Researcher: The target is a DUF5067 domain-containing protein from an unclassified Lactobacillus, possibly just one domain of it: MKKSLISILILSSTVLLVGCQNNASNSSKSSSEKNKSTAVKKSSKPTDNDKVKNQKFSFNDKQVDNSEFTIKITKHKVIKPGKKGNSNGKKPVIAFWYEVKSKTDNKVVDPLTAWQAVLKAEQLDDKATKQTLNVAPLPDNKYLESQRTVIKKGKTVENAIAYELNTLKNPVKLIAIKGIFGEGSGEETFKLK

The starting design is a 63-residue minibinder: MEELIKRLVDEFKSEINAKNIPLLRDKIAEAVKDYDLSEEQKGDVILMVLGAVIDYAREQAAQ

Predicted starting complex, target first:
Amino acid sequence: MKKSLISILILSSTVLLVGCQNNASNSSKSSSEKNKSTAVKKSSKPTDNDKVKNQKFSFNDKQVDNSEFTIKITKHKVIKPGKKGNSNGKKPVIAFWYEVKSKTDNKVVDPLTAWQAVLKAEQLDDKATKQTLNVAPLPDNKYLESQRTVIKKGKTVENAIAYELNTLKNPVKLIAIKGIFGEGSGEETFKLK
Amino acid sequence: MEELIKRLVDEFKSEINAKNIPLLRDKIAEAVKDYDLSEEQKGDVILMVLGAVIDYAREQAAQ
């Protein structure tokens, strides 16, 4: 079998379109619960809702926590095409810096796979359609080796990740997912300015 | 590099296993190891392909 060109329907748009339809949950049910449901989110107690689900998985305060690791987002930044961290990019990216602390030696924990296993990024495009954002090249080359560094129990390793933006007009949402195929169980919104 | 990424996503999009993301990452790394790319470029291909394959799998599971 040759690894020649295969006609690709896997443009970022294909994944984005289907994901947006199924994740319309960030569109509010504004009918009967407009203020209270929204106010629950504004009361800054989202962990109370997660605790009701009796789960050992949370995403709040820019921190994902599960039985295997903790991810803490320490910084985010938009990087324009051609700038350091996006030198070869054609679109702006949003970059996140983060720490991963391992809770186990029984499974491989490294920063790249920990992040991608539990987080995805979304953004409303200019047509107000929810789009899943594509992972972009590494935004900080000092983490080239840390991407795949196995993290021993109790230790912390830093990393960074970037996503291509569809627009500069709308914020980016990170959604925490319990397991790769689970439903979203928490989210945080990141402004671009 | 975009064409390589698209080809590798197609190659690996059916191999996702929820319990074994590091194995998938390592298979992608093996697939690119002999390409005429810098270590930085290989690292970028691995992380971009892995992200796209995971997104594809999540999209399929949500249907």

Where does it sit?

Modeller: Its third helix lies along target residues Leu112, Gln116 and the loop from Val135 to Leu138, reaching Ile180 and Phe181. Its second helix meets target residues Val108, Asp110 and Thr113. These structures and the effects that follow are predictions, not measurements, and real binding may differ.

Researcher: The first candidate has arginine in place of the binder's Ala61, which rests against the target's Phe181 from the third helix. Is that a neutral change?

Modeller: No, it is predicted to be very detrimental. The binder shifts, and arginine finds no stable partner. A long, charged side chain probably fits poorly where a methyl group meets an aromatic ring.

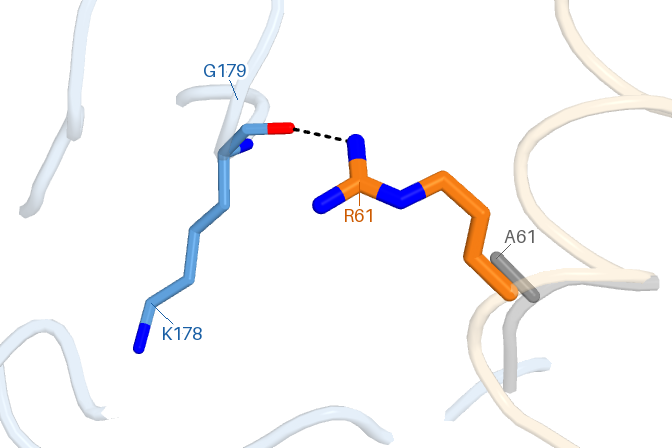
Arginine in place of Ala61 near target Lys178 and Gly179, with the old binder laid onto the new pose; the old side chain is gray, the new orange and target residues blue. These views use one predicted model apiece and draw its polar contacts as dashes; the text counts only contacts that most of the models share.

Researcher: Glu40, in the binder's third helix, touches and hydrogen-bonds to the target's Asn141. What is the expected effect of asparagine in its place?

Modeller: Expected to diminish binding greatly. Asparagine only grazes target Asn141 and Leu144, and binder Leu50 loses contact with target Gln116 as the pose moves. The shorter, neutral side chain seems unable to keep the hydrogen bond.

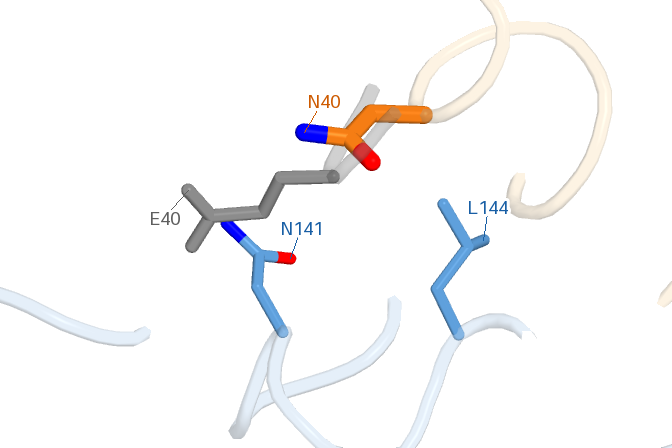
Asparagine in place of Glu40, with target Asn141 and Leu144.

Researcher: Ile54, on the same helix, leans on the target's Gln116. Weaker or stronger: the binder with threonine in its place?

Modeller: Much weaker, by prediction, with no reliable placement on the target. Threonine is branched like isoleucine but smaller and more polar, so the loss of nonpolar bulk may be responsible.

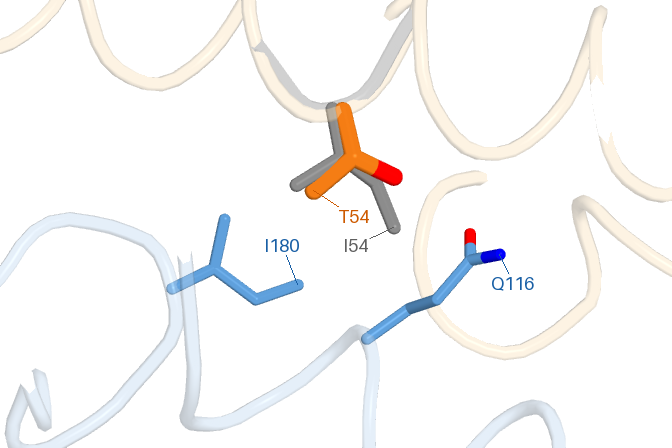
Threonine in place of Ile54, laid onto the earlier pose, with target Gln116 and Ile180.

Researcher: Consider glutamine in place of Arg7, a first-helix residue with no lasting target contact. Does it raise, lower or preserve binding?

Modeller: It lowers predicted binding sharply. Glutamine makes no lasting contact either, yet the binder moves. Its Ala31 gains target Ile6, while its Ile21, Arg25 and Leu47 lose interactions with Ile180, Thr113 and Gln116, respectively. Why this swap moves it is unclear.

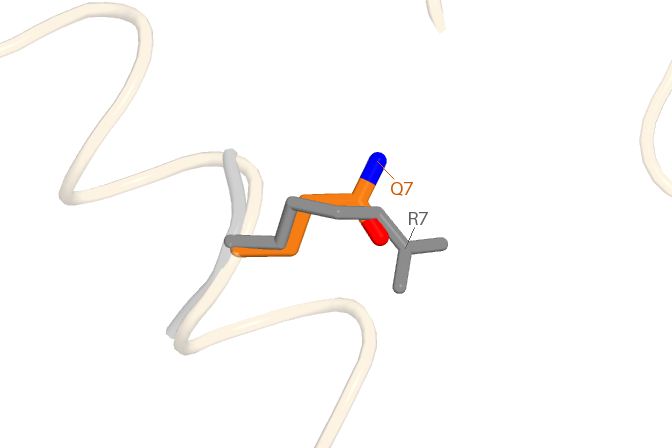
Glutamine in place of Arg7, with the old binder laid onto the new pose and no target residue near enough to draw.

Researcher: Glu59, in the binder's third helix, only brushes the target's Val15. Is lysine in its place neutral?

Modeller: No, it is computed to be very detrimental. Lysine just reaches target Thr132. In the altered pose, binder Arg25 leaves target Thr113, and binder Arg58 loses its hydrogen bond to the Ala117 backbone. Reversing the charge beside Arg58 may unsettle this region.

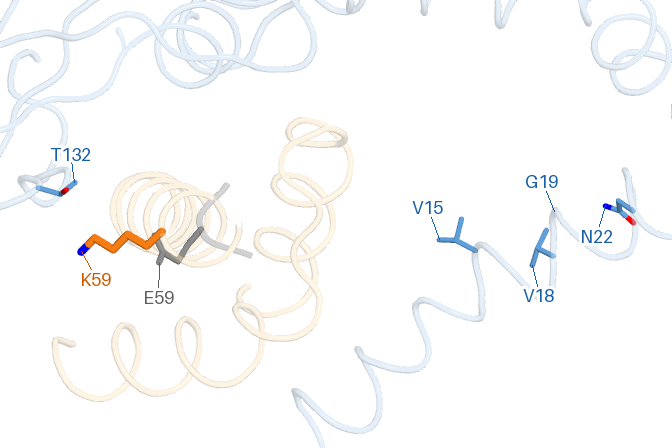
Lysine in place of Glu59, with target residues including Val15 and Thr132.

Researcher: Lys13, in the binder's first helix, has no consistent target partner. What should we expect from histidine in its place?

Modeller: A large drop in predicted binding, with no dependable pose. The contacts offer no explanation, though histidine does favor a helix less than lysine.

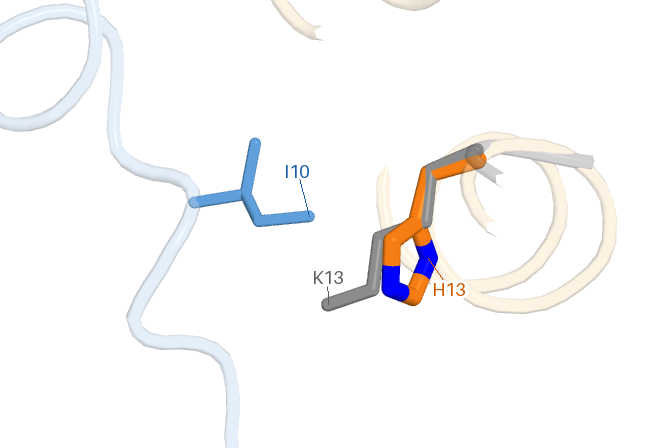
Histidine in place of Lys13, laid onto the earlier pose, with target Ile10.

Researcher: Leu47, in the binder's third helix, touches target Leu112, Val135 and Leu138, and its backbone hydrogen-bonds to Gln116. Weaker or stronger with alanine in its place?

Modeller: Stronger, as modelled, and this becomes the best design so far. Alanine keeps the Leu112 contact and the backbone bond. The binder shifts, and its Met48 now meets Val135. Removing bulk may let the helix settle more comfortably, with a neighbor taking over some packing. Subsequent candidates carry Ala47.

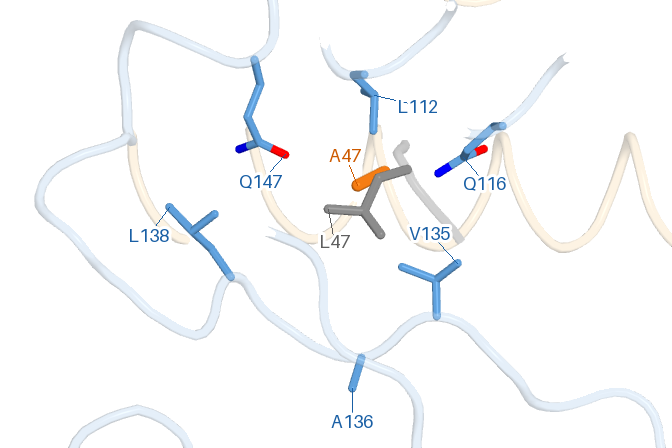
Alanine in place of Leu47, with target residues including Leu112, Gln116, Val135 and Leu138.

Researcher: Consider valine in place of Arg58. From the third helix, this arginine hydrogen-bonds to the target's backbone at Gln116, Ala117 and Ile180, and lies against Ile177 and Ile180. Is binding raised, lowered or preserved?

Modeller: Greatly lowered, in the prediction, and no convincing pose emerges. Valine is short and its side chain cannot donate hydrogen bonds, which likely explains the loss.

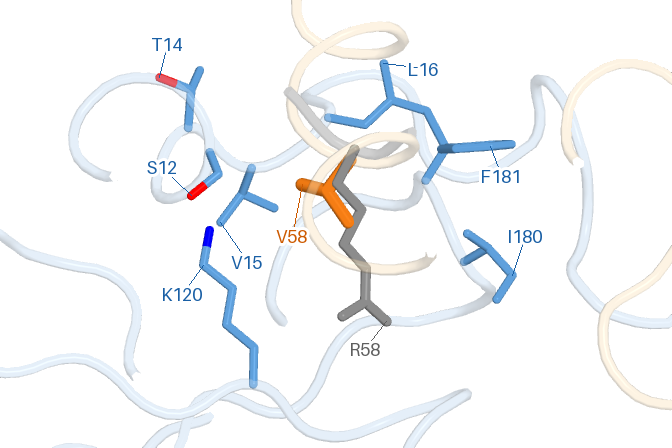
Valine in place of Arg58, laid onto the earlier pose, with target residues including Lys120, Ile180 and Phe181.

Researcher: Is glutamate in place of that same Arg58 a neutral change?

Modeller: No, it too is predicted to be very detrimental, leaving the placement uncertain. Backbone carbonyls need hydrogen-bond donors, and glutamate offers acceptors. Both swaps suggest that arginine's reach and donating tip matter here.

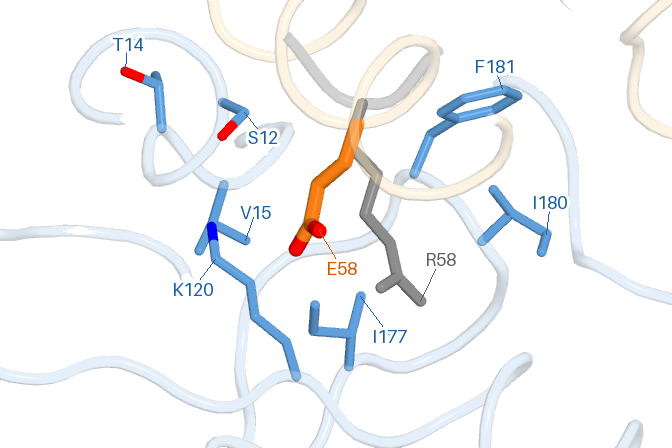
Glutamate in place of Arg58, laid onto the earlier pose, with target residues including Lys120, Ile177 and Ile180.

Researcher: Gln63, at the binder's tail, lightly touches the target's Leu11. What is the expected effect of tryptophan in its place?

Modeller: Expected to diminish binding. The pose changes, and tryptophan holds no lasting contact. The large ring apparently finds no pocket to fill.

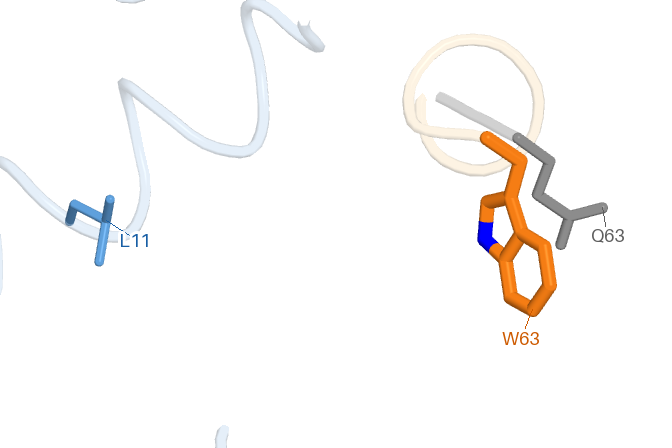
Tryptophan in place of Gln63, with target Leu11.

Researcher: Asp44, in the binder's third helix, sits against target Pro137 and hydrogen-bonds to the Leu138 backbone. Weaker or stronger with histidine in its place?

Modeller: Much weaker, by prediction. Histidine keeps both interactions and adds packing against Leu138, though the binder shifts. The contacts alone don't explain the drop, but the extra bulk or lost negative charge might.

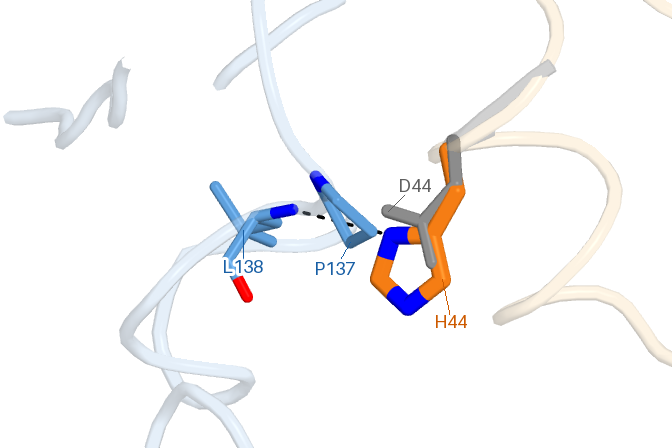
Histidine in place of Asp44, with target Pro137 and Leu138.

Researcher: Consider phenylalanine in place of Asp44 instead. Does it raise, lower or preserve binding?

Modeller: It lowers predicted binding steeply, and no trustworthy pose is found. With both rings faring badly, this spot seems to suit a small acidic side chain, which can accept a hydrogen bond from a backbone amide.

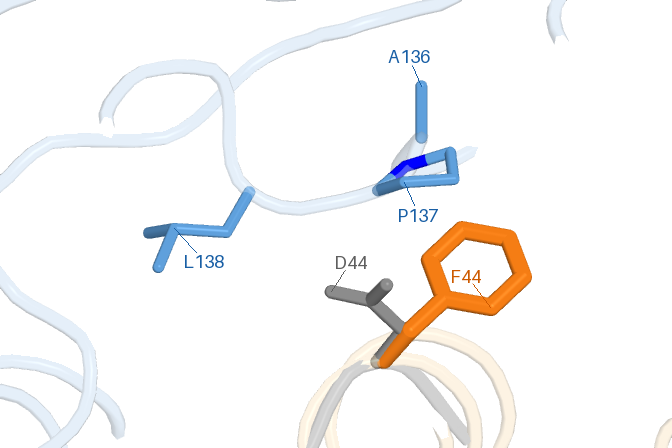
Phenylalanine in place of Asp44, laid onto the earlier pose, with target Ala136, Pro137 and Leu138.

Researcher: Lys19, in the loop between the binder's first and second helices, has no stable target contact. Is tyrosine in its place neutral?

Modeller: Yes, about neutral in the prediction, and it isn't kept. Tyrosine also stays unengaged, which may explain the tolerance, although the pose moves and binder Arg58 stops packing against target Ile180.

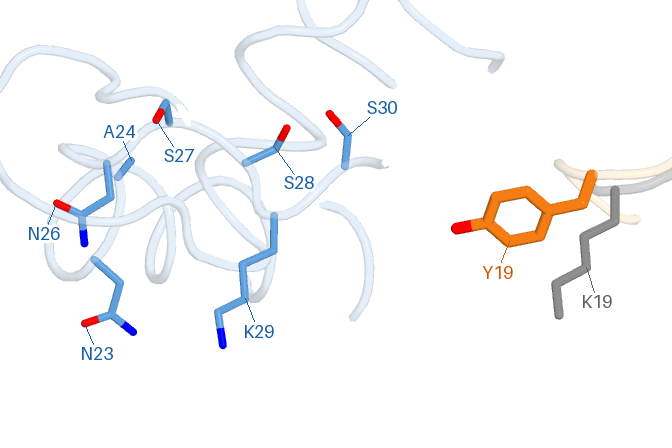
Tyrosine in place of Lys19, with target Asn23, Ala24 and Asn26 through Ser30.

Researcher: Asn20, in that loop, also lacks a regular target partner. What is expected from valine in its place?

Modeller: Expected to diminish binding. Valine only skims target Ile180, and the contacts rearrange. Binder Asn17 meets target Gly179 and hydrogen-bonds to the Ile180 backbone, while binder Ile21 trades Ile180 for Ala117. Binder Ala18 and Pro22 lose target Phe181 and Val108, respectively. Asparagine may support a turn that branched valine accommodates poorly.

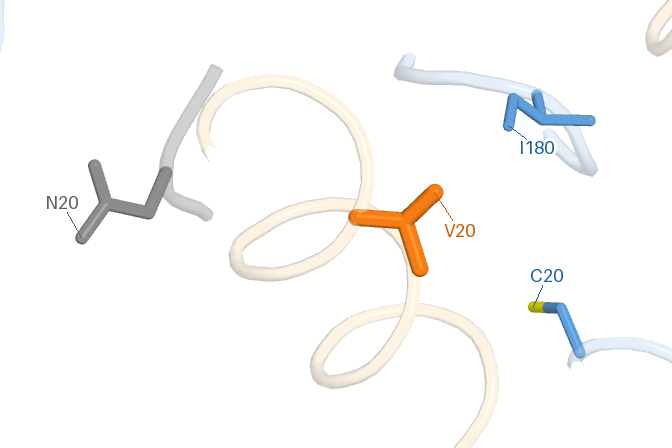
Valine in place of Asn20, with the old binder laid onto the new pose, near target Cys20 and Ile180.

Researcher: Asp55, in the binder's third helix, rests on the target's Thr132. Weaker or stronger with asparagine in its place?

Modeller: Stronger, as computed, so it is kept. Asparagine retains Thr132 and adds a hydrogen bond to the target's Leu133 backbone, plausibly because its amide can donate where aspartate cannot. The accompanying shift also eases a like-charge approach between binder Arg25 and target Arg148.

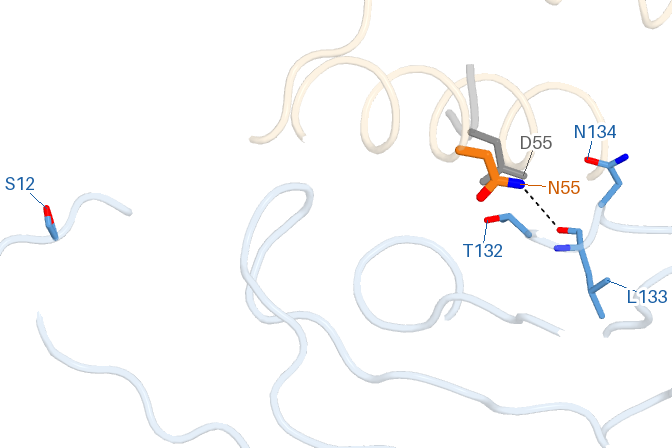
Asparagine in place of Asp55, with target residues including Thr132, Leu133 and Asn134.

Researcher: Which design is best overall?

Modeller: The one with alanine in place of Leu47 and asparagine in place of Asp55, predicted to bind better than the start through a confidently modelled interface: MEELIKRLVDEFKSEINAKNIPLLRDKIAEAVKDYDLSEEQKGDVIAMVLGAVINYAREQAAQ

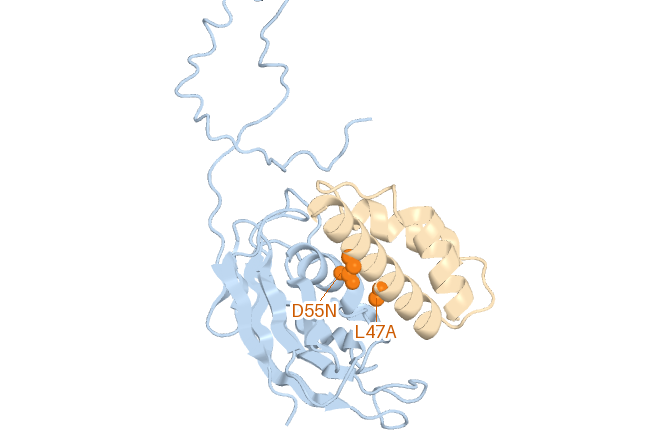
The final complex, with the target pale blue, the binder pale orange and the changed side chains as orange spheres.

Researcher: What does this target want from a binder?

Modeller: The predictions favor a third helix with polar side chains matched to the target's backbone: Arg58 for Gln116, Ala117 and Ile180, Asn55 for Leu133, and Asp44 for Leu138. They also favor Glu40 reaching target Asn141, nonpolar Ile54 against Gln116, and small alanines at binder positions 47 and 61, facing Leu112 and Phe181. On the second helix, Ile21 and Pro22 pack against target Thr113 and Arg25 forms a salt bridge with Asp110, though no swap tests these.

The predictions argue against rings at binder position 44, arginine at 61, shorter polar replacements at 40 and 54, and losing Arg58. Even binder residues with little or no contact, such as Arg7, Lys13, Asn20, Glu59 and Gln63, should not be assumed free to change.